# Substitutions in a minibinder against a Ras-GEF domain

The binder covered a largely helical, hydrophobic surface, edged with charged residues, on an N-terminal Ras-GEF domain-containing protein from Panheteroptera.

Target sequence: MLQAVVYREGNLVSGRLEALIQHMVPTNDYYPDRAFLFAFLLTSRLFVKPHDLLGQICNESSAKEKMEGPSQPLIRLIGEWSETFPYDFRDERVMSHVREVAESCVGLEEDTRGEVSLVLQSLLEKLTSLERYEAYIHSVRAHATASLGSLSQVSL

Starting binder, 65 residues: MREILEILLADPGLLRRFIRRFAEFVAAIADGDDEEVIREKFREVYREVRRAERELRRRRRRRRR

Here is the predicted structure of the unmutated complex.
């Protein structure tokens, strides 16, 4: 309930904070600093969903770079986003945007294609690592539950 | 960016200031404050993250020495 109220207010706020969202949009001459990326990615989830935010960034970047624009800054942004908030990339709607950006880079220079491959590989490794970590946490919970069950049965 | 999170969690002074500013941002959203107020609260969160990043760089320089 409290989260639903904050999210509802966050939807109203997302229109108010358009200027800050614009600061996430990289161009040939601009890339957000890491402190801004961290602060905005952390705070923005209170008023805009990650998949909506990434979609807006991709759309704005495409509009500014109609030609062979800075797909490389977008790939870099995705890579840095996944470094700290890899859970966002478990959402298929987020990954849909990632695939679109990666596909837009296919016809570009080999250096750009190489960077795309490295970012996607790193992202896959992080998602695999999260899956292993969740499996470990699940097994710890299962063990703790079994131990409590044993204590309940007075099994020493 | 992961190192920024780690230093925030490891340094009590940085953590206290960051959490205070983050909580004020959450309150501004929840209270339905004006865009200008919410932006200023965001900038305060951003300043604390920059402080943490500068501290991280200082610790890296000491480590190399």
């Amino acid at each position: 309930m409290l989260q639903a109220v904050v999210y509802r207010e966050g939807n109203l706020v997302s229109g108010r904070l358009e200027a800050l969202i614009q600061h996430m949009v990289p161009t040939n001459d601009y890339y957000p600093d890491r402190a801004f990326l961290f602060a905005f990615l952390l705070t923005s989830r209170l008023f805009v969903k990650p998949h909506d935010l990434l979609g807006q960034i991709c759309n704005e970047s495409s509009a500014k770079e109609k030609m062979e624009g800075p797909s490389q800054p977008l790939i870099r942004l995705i890579g840095e986003w996944s470094e700290t908030f890899p859970y966002d990339f478990r959402d298929e709607r987020v990954m849909s945007h990632v695939r679109e950006v990666a596909e837009s880079c296919v016809g570009l220079e080999e250096d750009t294609r190489g960077e795309v491959s490295l970012v996607l590989q790193s992202l896959l490794e992080k998602l695999t690592s999260l899956e292993r970590y969740e499996a470990y946490i699940h097994s710890v919970r299962a063990h703790a539950t079994a131990s409590l069950g044993s204590l309940s049965q007075v099994s020493l | 960016m992961r190192e920024i999170l780690e230093i925030l969690l490891a340094d009590p002074g940085l953590l206290r200031r960051f959490i205070r500013r983050f909580a004020e941002f959450v309150a501004a959203i929840a209270d339905g404050d004006d865009e200008e107020v919410i932006r200023e609260k965001f900038r305060e969160v951003y300043r604390e993250v920059r402080r943490a990043e500068r501290e991280l760089r200082r610790r890296r320089r000491r480590r190399r020495r």

Target residues F36, F38, A39, L42 and T43 formed the middle of the site, with R16, L17 and L20 to one side and D33 and R34 on the rim. The binder's first helix lay against target F38, its second crossed L42, T43 and L46, and its third ran from L17 to A35. All structures and binding outcomes here came from a structure prediction model, and none was measured.

## 1. I29V and E53D

With I29V and E53D together, the binder was predicted to bind better, and this became the working design. In the third helix, E53 had only grazed target R34 and A35, whereas the shorter D53 lay against R34 and formed a salt bridge with it. Binder E3 also paired with R34, although binder R57 and R60 now sat near that positive charge. In the second helix, V29 gave up the contact that I29 had made with target V13. The salt bridges were a plausible source of the gain, but neither substitution was tested alone.

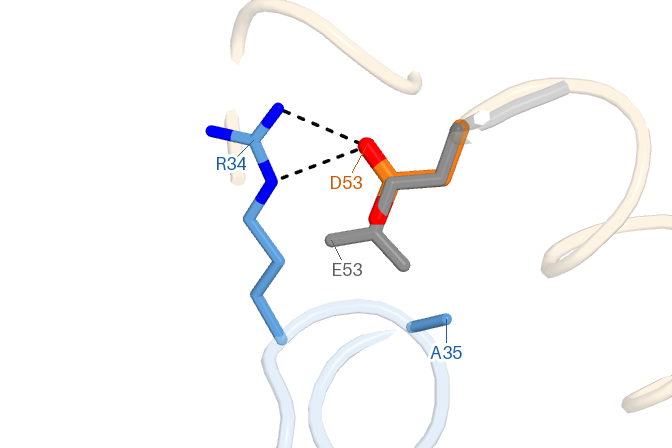
E53D beside target R34 and A35, with the old binder overlaid on the new pose, the old side chain gray, the new one orange and target residues blue. In every panel, a dashed line is a polar contact in that particular model; the discussion ignores those that don't recur across predictions.

## 2. Y46P

Y46P was predicted to bind far worse and was discarded. Binder Y46 had hydrogen-bonded to target D33 and rested against A35 and F36; with proline, the binder could not be placed reliably. Proline lacks both the ring's reach and a backbone NH, so it probably removed packing and disturbed the third helix as well.

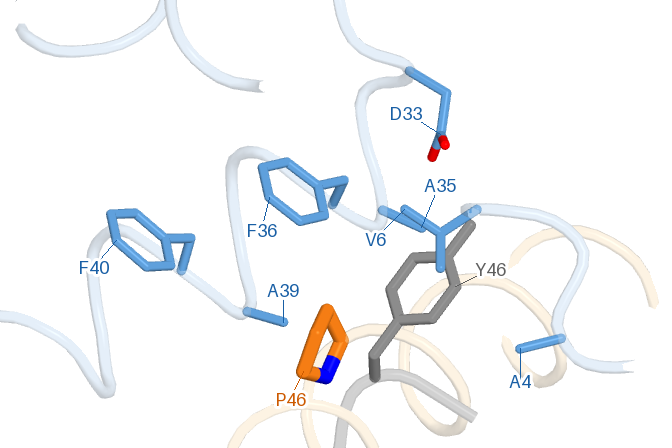
Y46P overlaid on the earlier pose, near target D33, A35, F36 and A39.

## 3. D53L

Predicted binding was worse with D53L, so the aspartate stayed. Leucine touched target A35 instead of pairing with R34, and binder I4 also lost contact with R34. A new contact between binder V29 and target V13 evidently did not compensate. This suggested that an acid facing the arginine was worth more than extra hydrophobic surface.

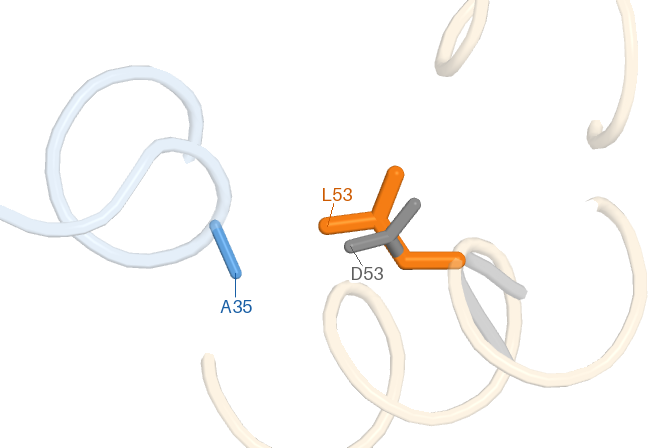
D53L beside target A35, with the old binder overlaid on the new pose.

## 4. F42Y

The F42Y design was predicted to bind far worse and was dropped. Binder F42, in the third helix, had nestled among target L20, F36, A39, F40 and T43, and the variant gave no trustworthy docking arrangement. This mostly nonpolar pocket probably had neither room nor a suitable partner for the added hydroxyl.

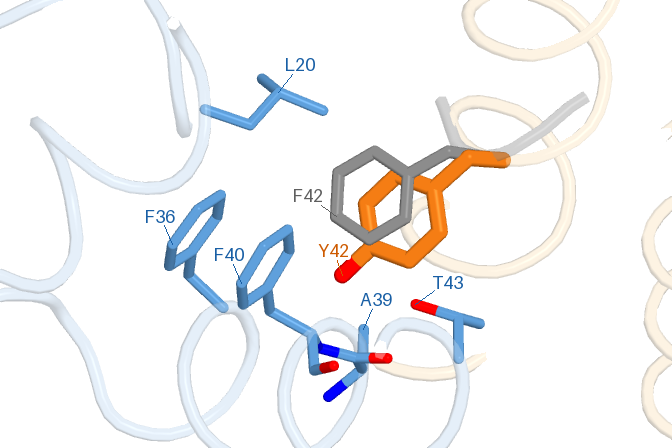
F42Y overlaid on the earlier pose, among target L20, F36, A39, F40 and T43.

## 5. R50E

R50E led to worse predicted binding and was not kept. Both side chains at this third-helix position only brushed target A35, so the contacts did not explain the result. An acid may have been unwelcome in the neighbourhood of target D33.

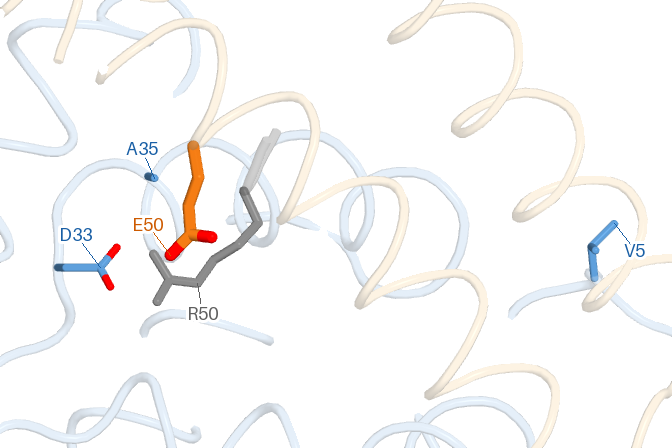
R50E with target V5, D33 and A35.

## 6. F42M

With F42M, the binder was predicted to bind far worse, and phenylalanine was retained. The model could no longer settle on a placement. Methionine is hydrophobic but flexible, and cannot present a flat ring to target F36 and F40. Together with the tyrosine result, this implied that the pocket needed both the shape and the nonpolar character of phenylalanine.

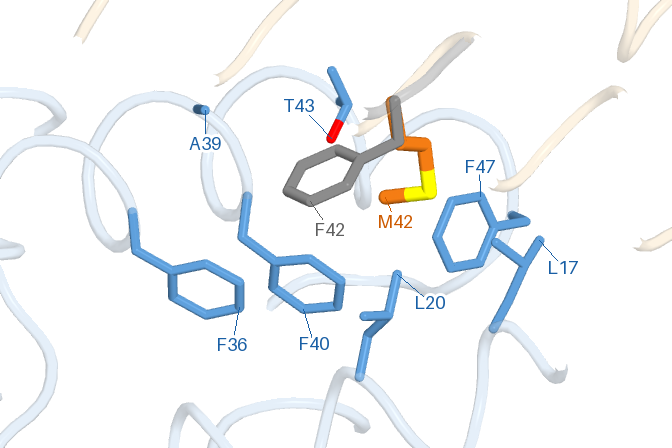
F42M overlaid on the earlier pose, near target L20, F36, A39, F40 and T43.

## 7. F22Y

F22Y was predicted to bind better and joined the working design. The second-helix ring kept its contacts with target L42 and T43, while the new hydroxyl hydrogen-bonded to the backbone of L42. Binder M1 also reached target L41. Unlike the tyrosine at binder position 42, this one had an evident polar partner, which probably accounted for the gain.

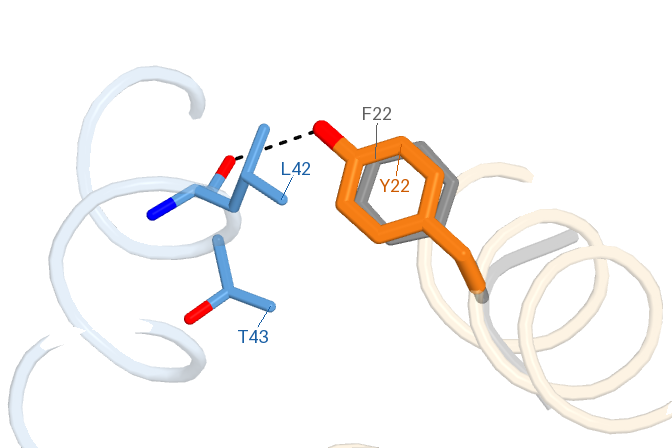
F22Y against target L42 and T43.

## 8. I4A and E35Q

Combining I4A with E35Q made predicted binding far worse, and neither was carried forward. Binder I4 had lain against target R34 and F38, but alanine kept no consistent contact. Nearby, binder M1 lost target L37 and L41, and binder R2 lost its backbone hydrogen bond to T84. In the third helix, Q35 leaned on target R16, where E35 had only skimmed R16 and L17. A loosened first helix seemed the likely cause, although removing an acid near R16 could also have contributed.

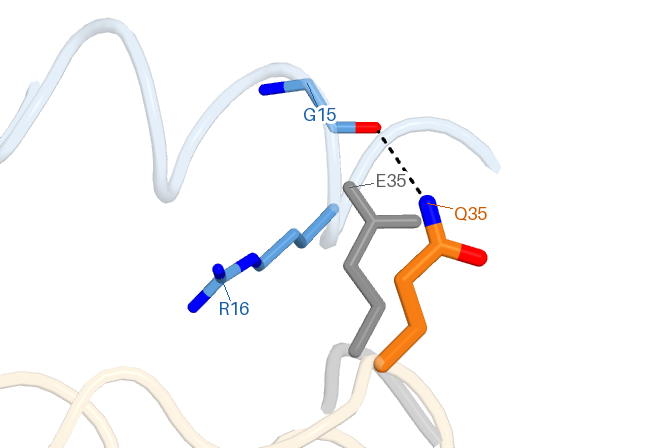
E35Q near target G15 and R16, with the old binder overlaid on the new pose.

## 9. R39V

The binder carrying R39V was predicted to bind better and became the working design. In the third helix, R39 had contacted only target L17, while valine fitted against R16, L17 and L20. Binder E35 gained a hydrogen bond to the L17 backbone and binder V45 met target T43, though M1 lost target L41. A compact hydrophobic side chain probably suited the leucines, and it also removed a positive charge near target R16.

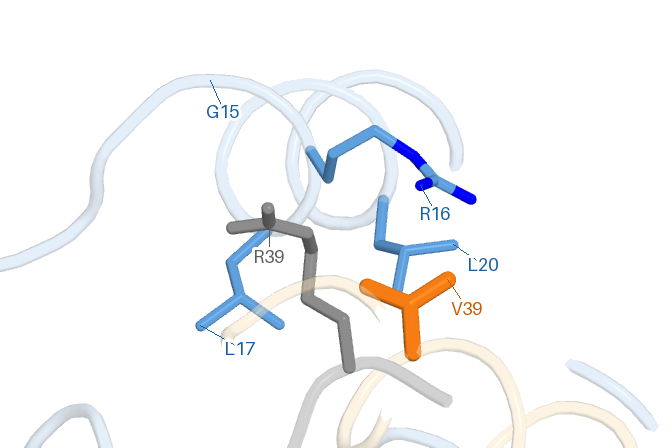
R39V beside target G15, R16, L17 and L20.

## 10. L56V

L56V left predicted binding about the same and was not adopted. Either side chain, late in the third helix, made only glancing contact with target R34, consistent with a peripheral role. Binder F18 lost contact with target F38 at no apparent cost.

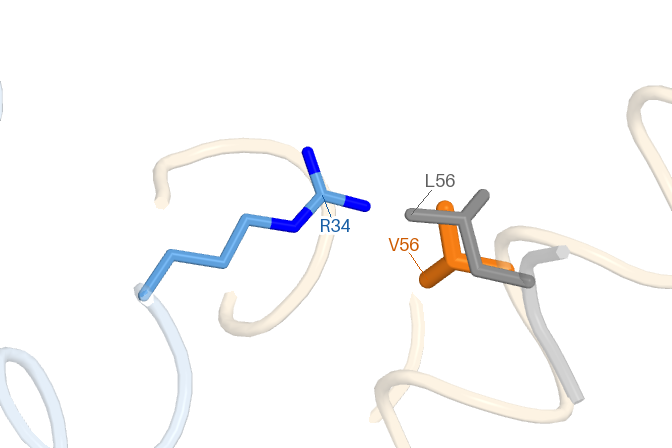
L56V near target R34.

## 11. Y46V and D53F

Together, Y46V and D53F were predicted to bind far worse, and both were discarded. V46 still touched target A35 and F36, but lacked the tyrosine's contact with A39 and its hydrogen bond to D33. F53 lay against target R34 and A35 but could not form a salt bridge. The binder shifted: Y22 reached target L46 and F25 reached L17 and L20, while M1 lost L37 and E80, and E3 parted from R34. Losing either the ring or the acid could have hurt, and their shares could not be separated.

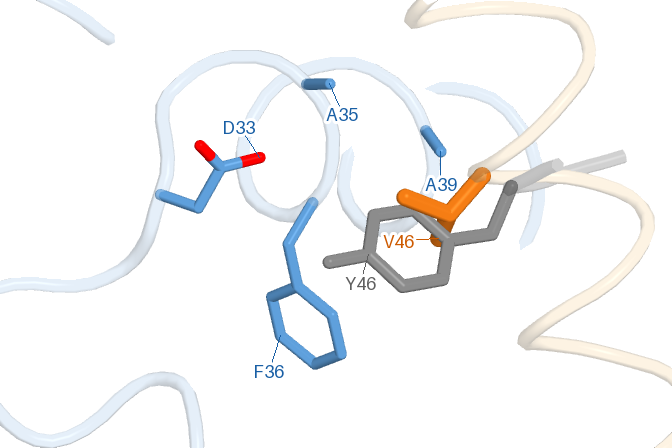
Y46V with target D33, A35, F36 and A39.

## 12. Y46W

Y46W was predicted to bind about as well as the working design, which kept its tyrosine. Tryptophan covered target A35, F36 and A39 without the hydrogen bond to D33, and binder M1 regained target L41. Considered alongside proline and valine, this suggested that a large aromatic face mattered more here than that hydrogen bond.

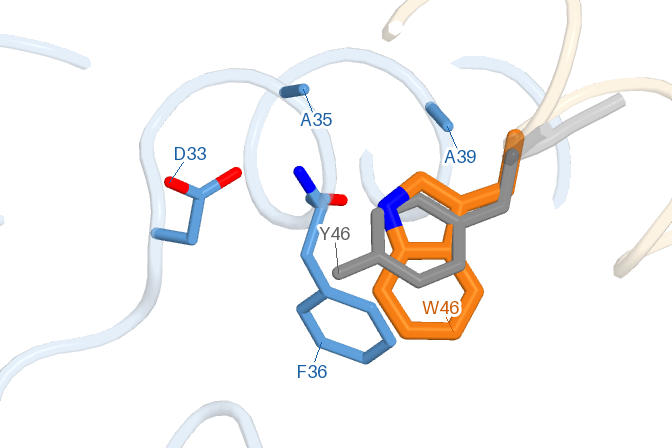
Y46W with target D33, A35, F36 and A39.

## 13. V26A

Predicted binding was essentially unchanged by V26A, and valine stayed. The smaller second-helix side chain nearly lost touch with target L46, but binder Y22 picked up that contact, perhaps compensating. Binder V39 also lost target L17 without an evident penalty.

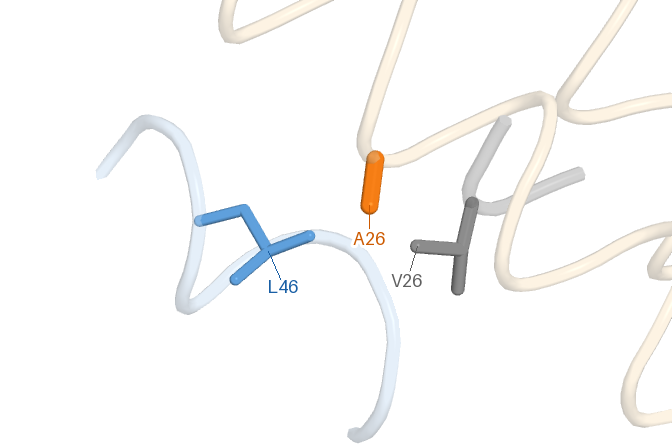
V26A beside target L46.

## 14. L5R

L5R made little difference to predicted binding and was not taken forward. Like leucine, the first-helix arginine lay against target F38, and it added a hydrogen bond to the backbone of T84. Its aliphatic stem probably stood in for leucine, while the new bond may only have offset the cost of ordering a flexible, charged side chain.

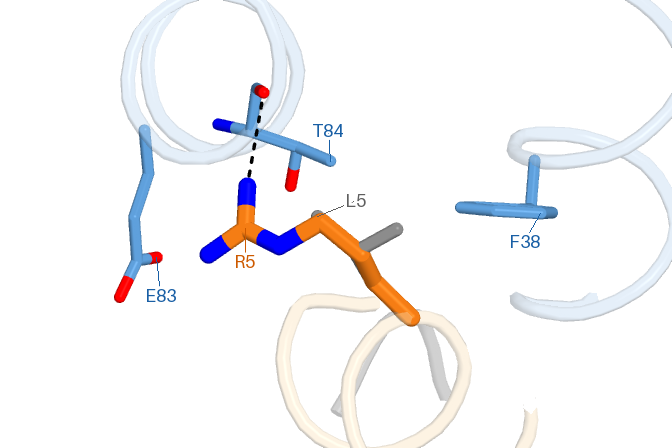
L5R with target F38, E83 and T84.

## 15. D33E

With binder substitution D33E, predicted binding held about level, and the working design stood. Neither acid, in the loop between the second and third helices, made a lasting target contact. Binder M1 touched target L41 again, a contact that came and went without tracking the outcomes.

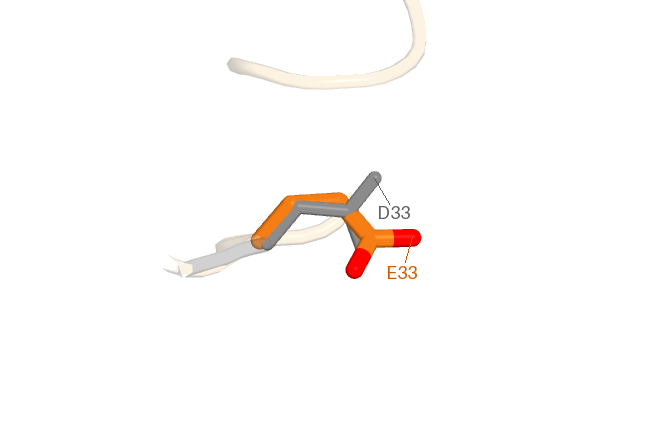
D33E with the old binder overlaid on the new pose, and no target residue close enough to draw.

## 16. R47A

The R47A design was predicted to bind much as before and was not retained. Neither arginine nor alanine at this third-helix position engaged the target consistently, so there was probably little to gain or lose.

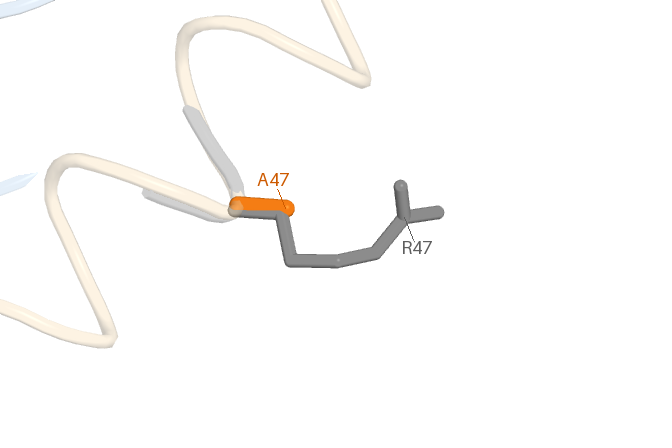
R47A, with no target residue close enough to draw.

## The final design and the target's preferences

The best design came from design 9 and carried F22Y, I29V, R39V and E53D. It was predicted to bind far better than the starting binder, with a confidently modelled interface.

Final sequence: MREILEILLADPGLLRRFIRRYAEFVAAVADGDDEEVIVEKFREVYREVRRADRELRRRRRRRRR

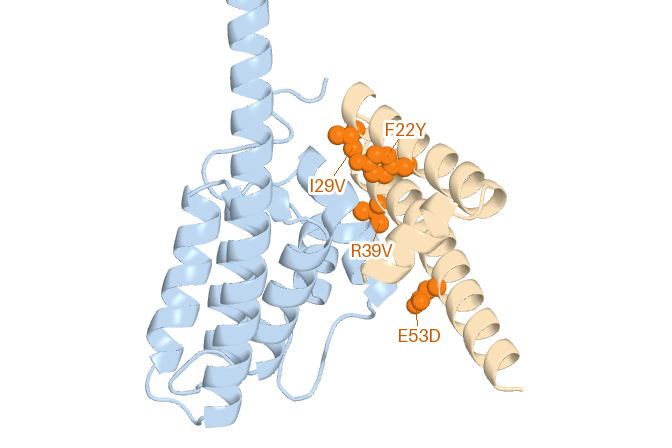
The final complex, with the target pale blue, the binder pale orange and side chains that differ from the start as orange spheres.

The predictions favored a hydrophobic centre built around the binder's third helix: phenylalanine at position 42 in the pocket lined by target L20, F36 and F40, a large aromatic at 46 over target A35 and F36, and a compact valine at 39 against target L17 and L20. Polar groups were favored where they had a partner, with binder Y22 reaching the backbone of target L42 and an acid at binder position 53 facing target R34. Binder I4 also seemed worth keeping against target F38, although it was never changed alone.

The predictions argued against tyrosine or methionine at binder position 42, proline at 46, glutamate at 50 and hydrophobic replacements for the acid at 53. Binder positions 5, 26, 33, 47 and 56 each tolerated the substitution tried, with no predicted gain.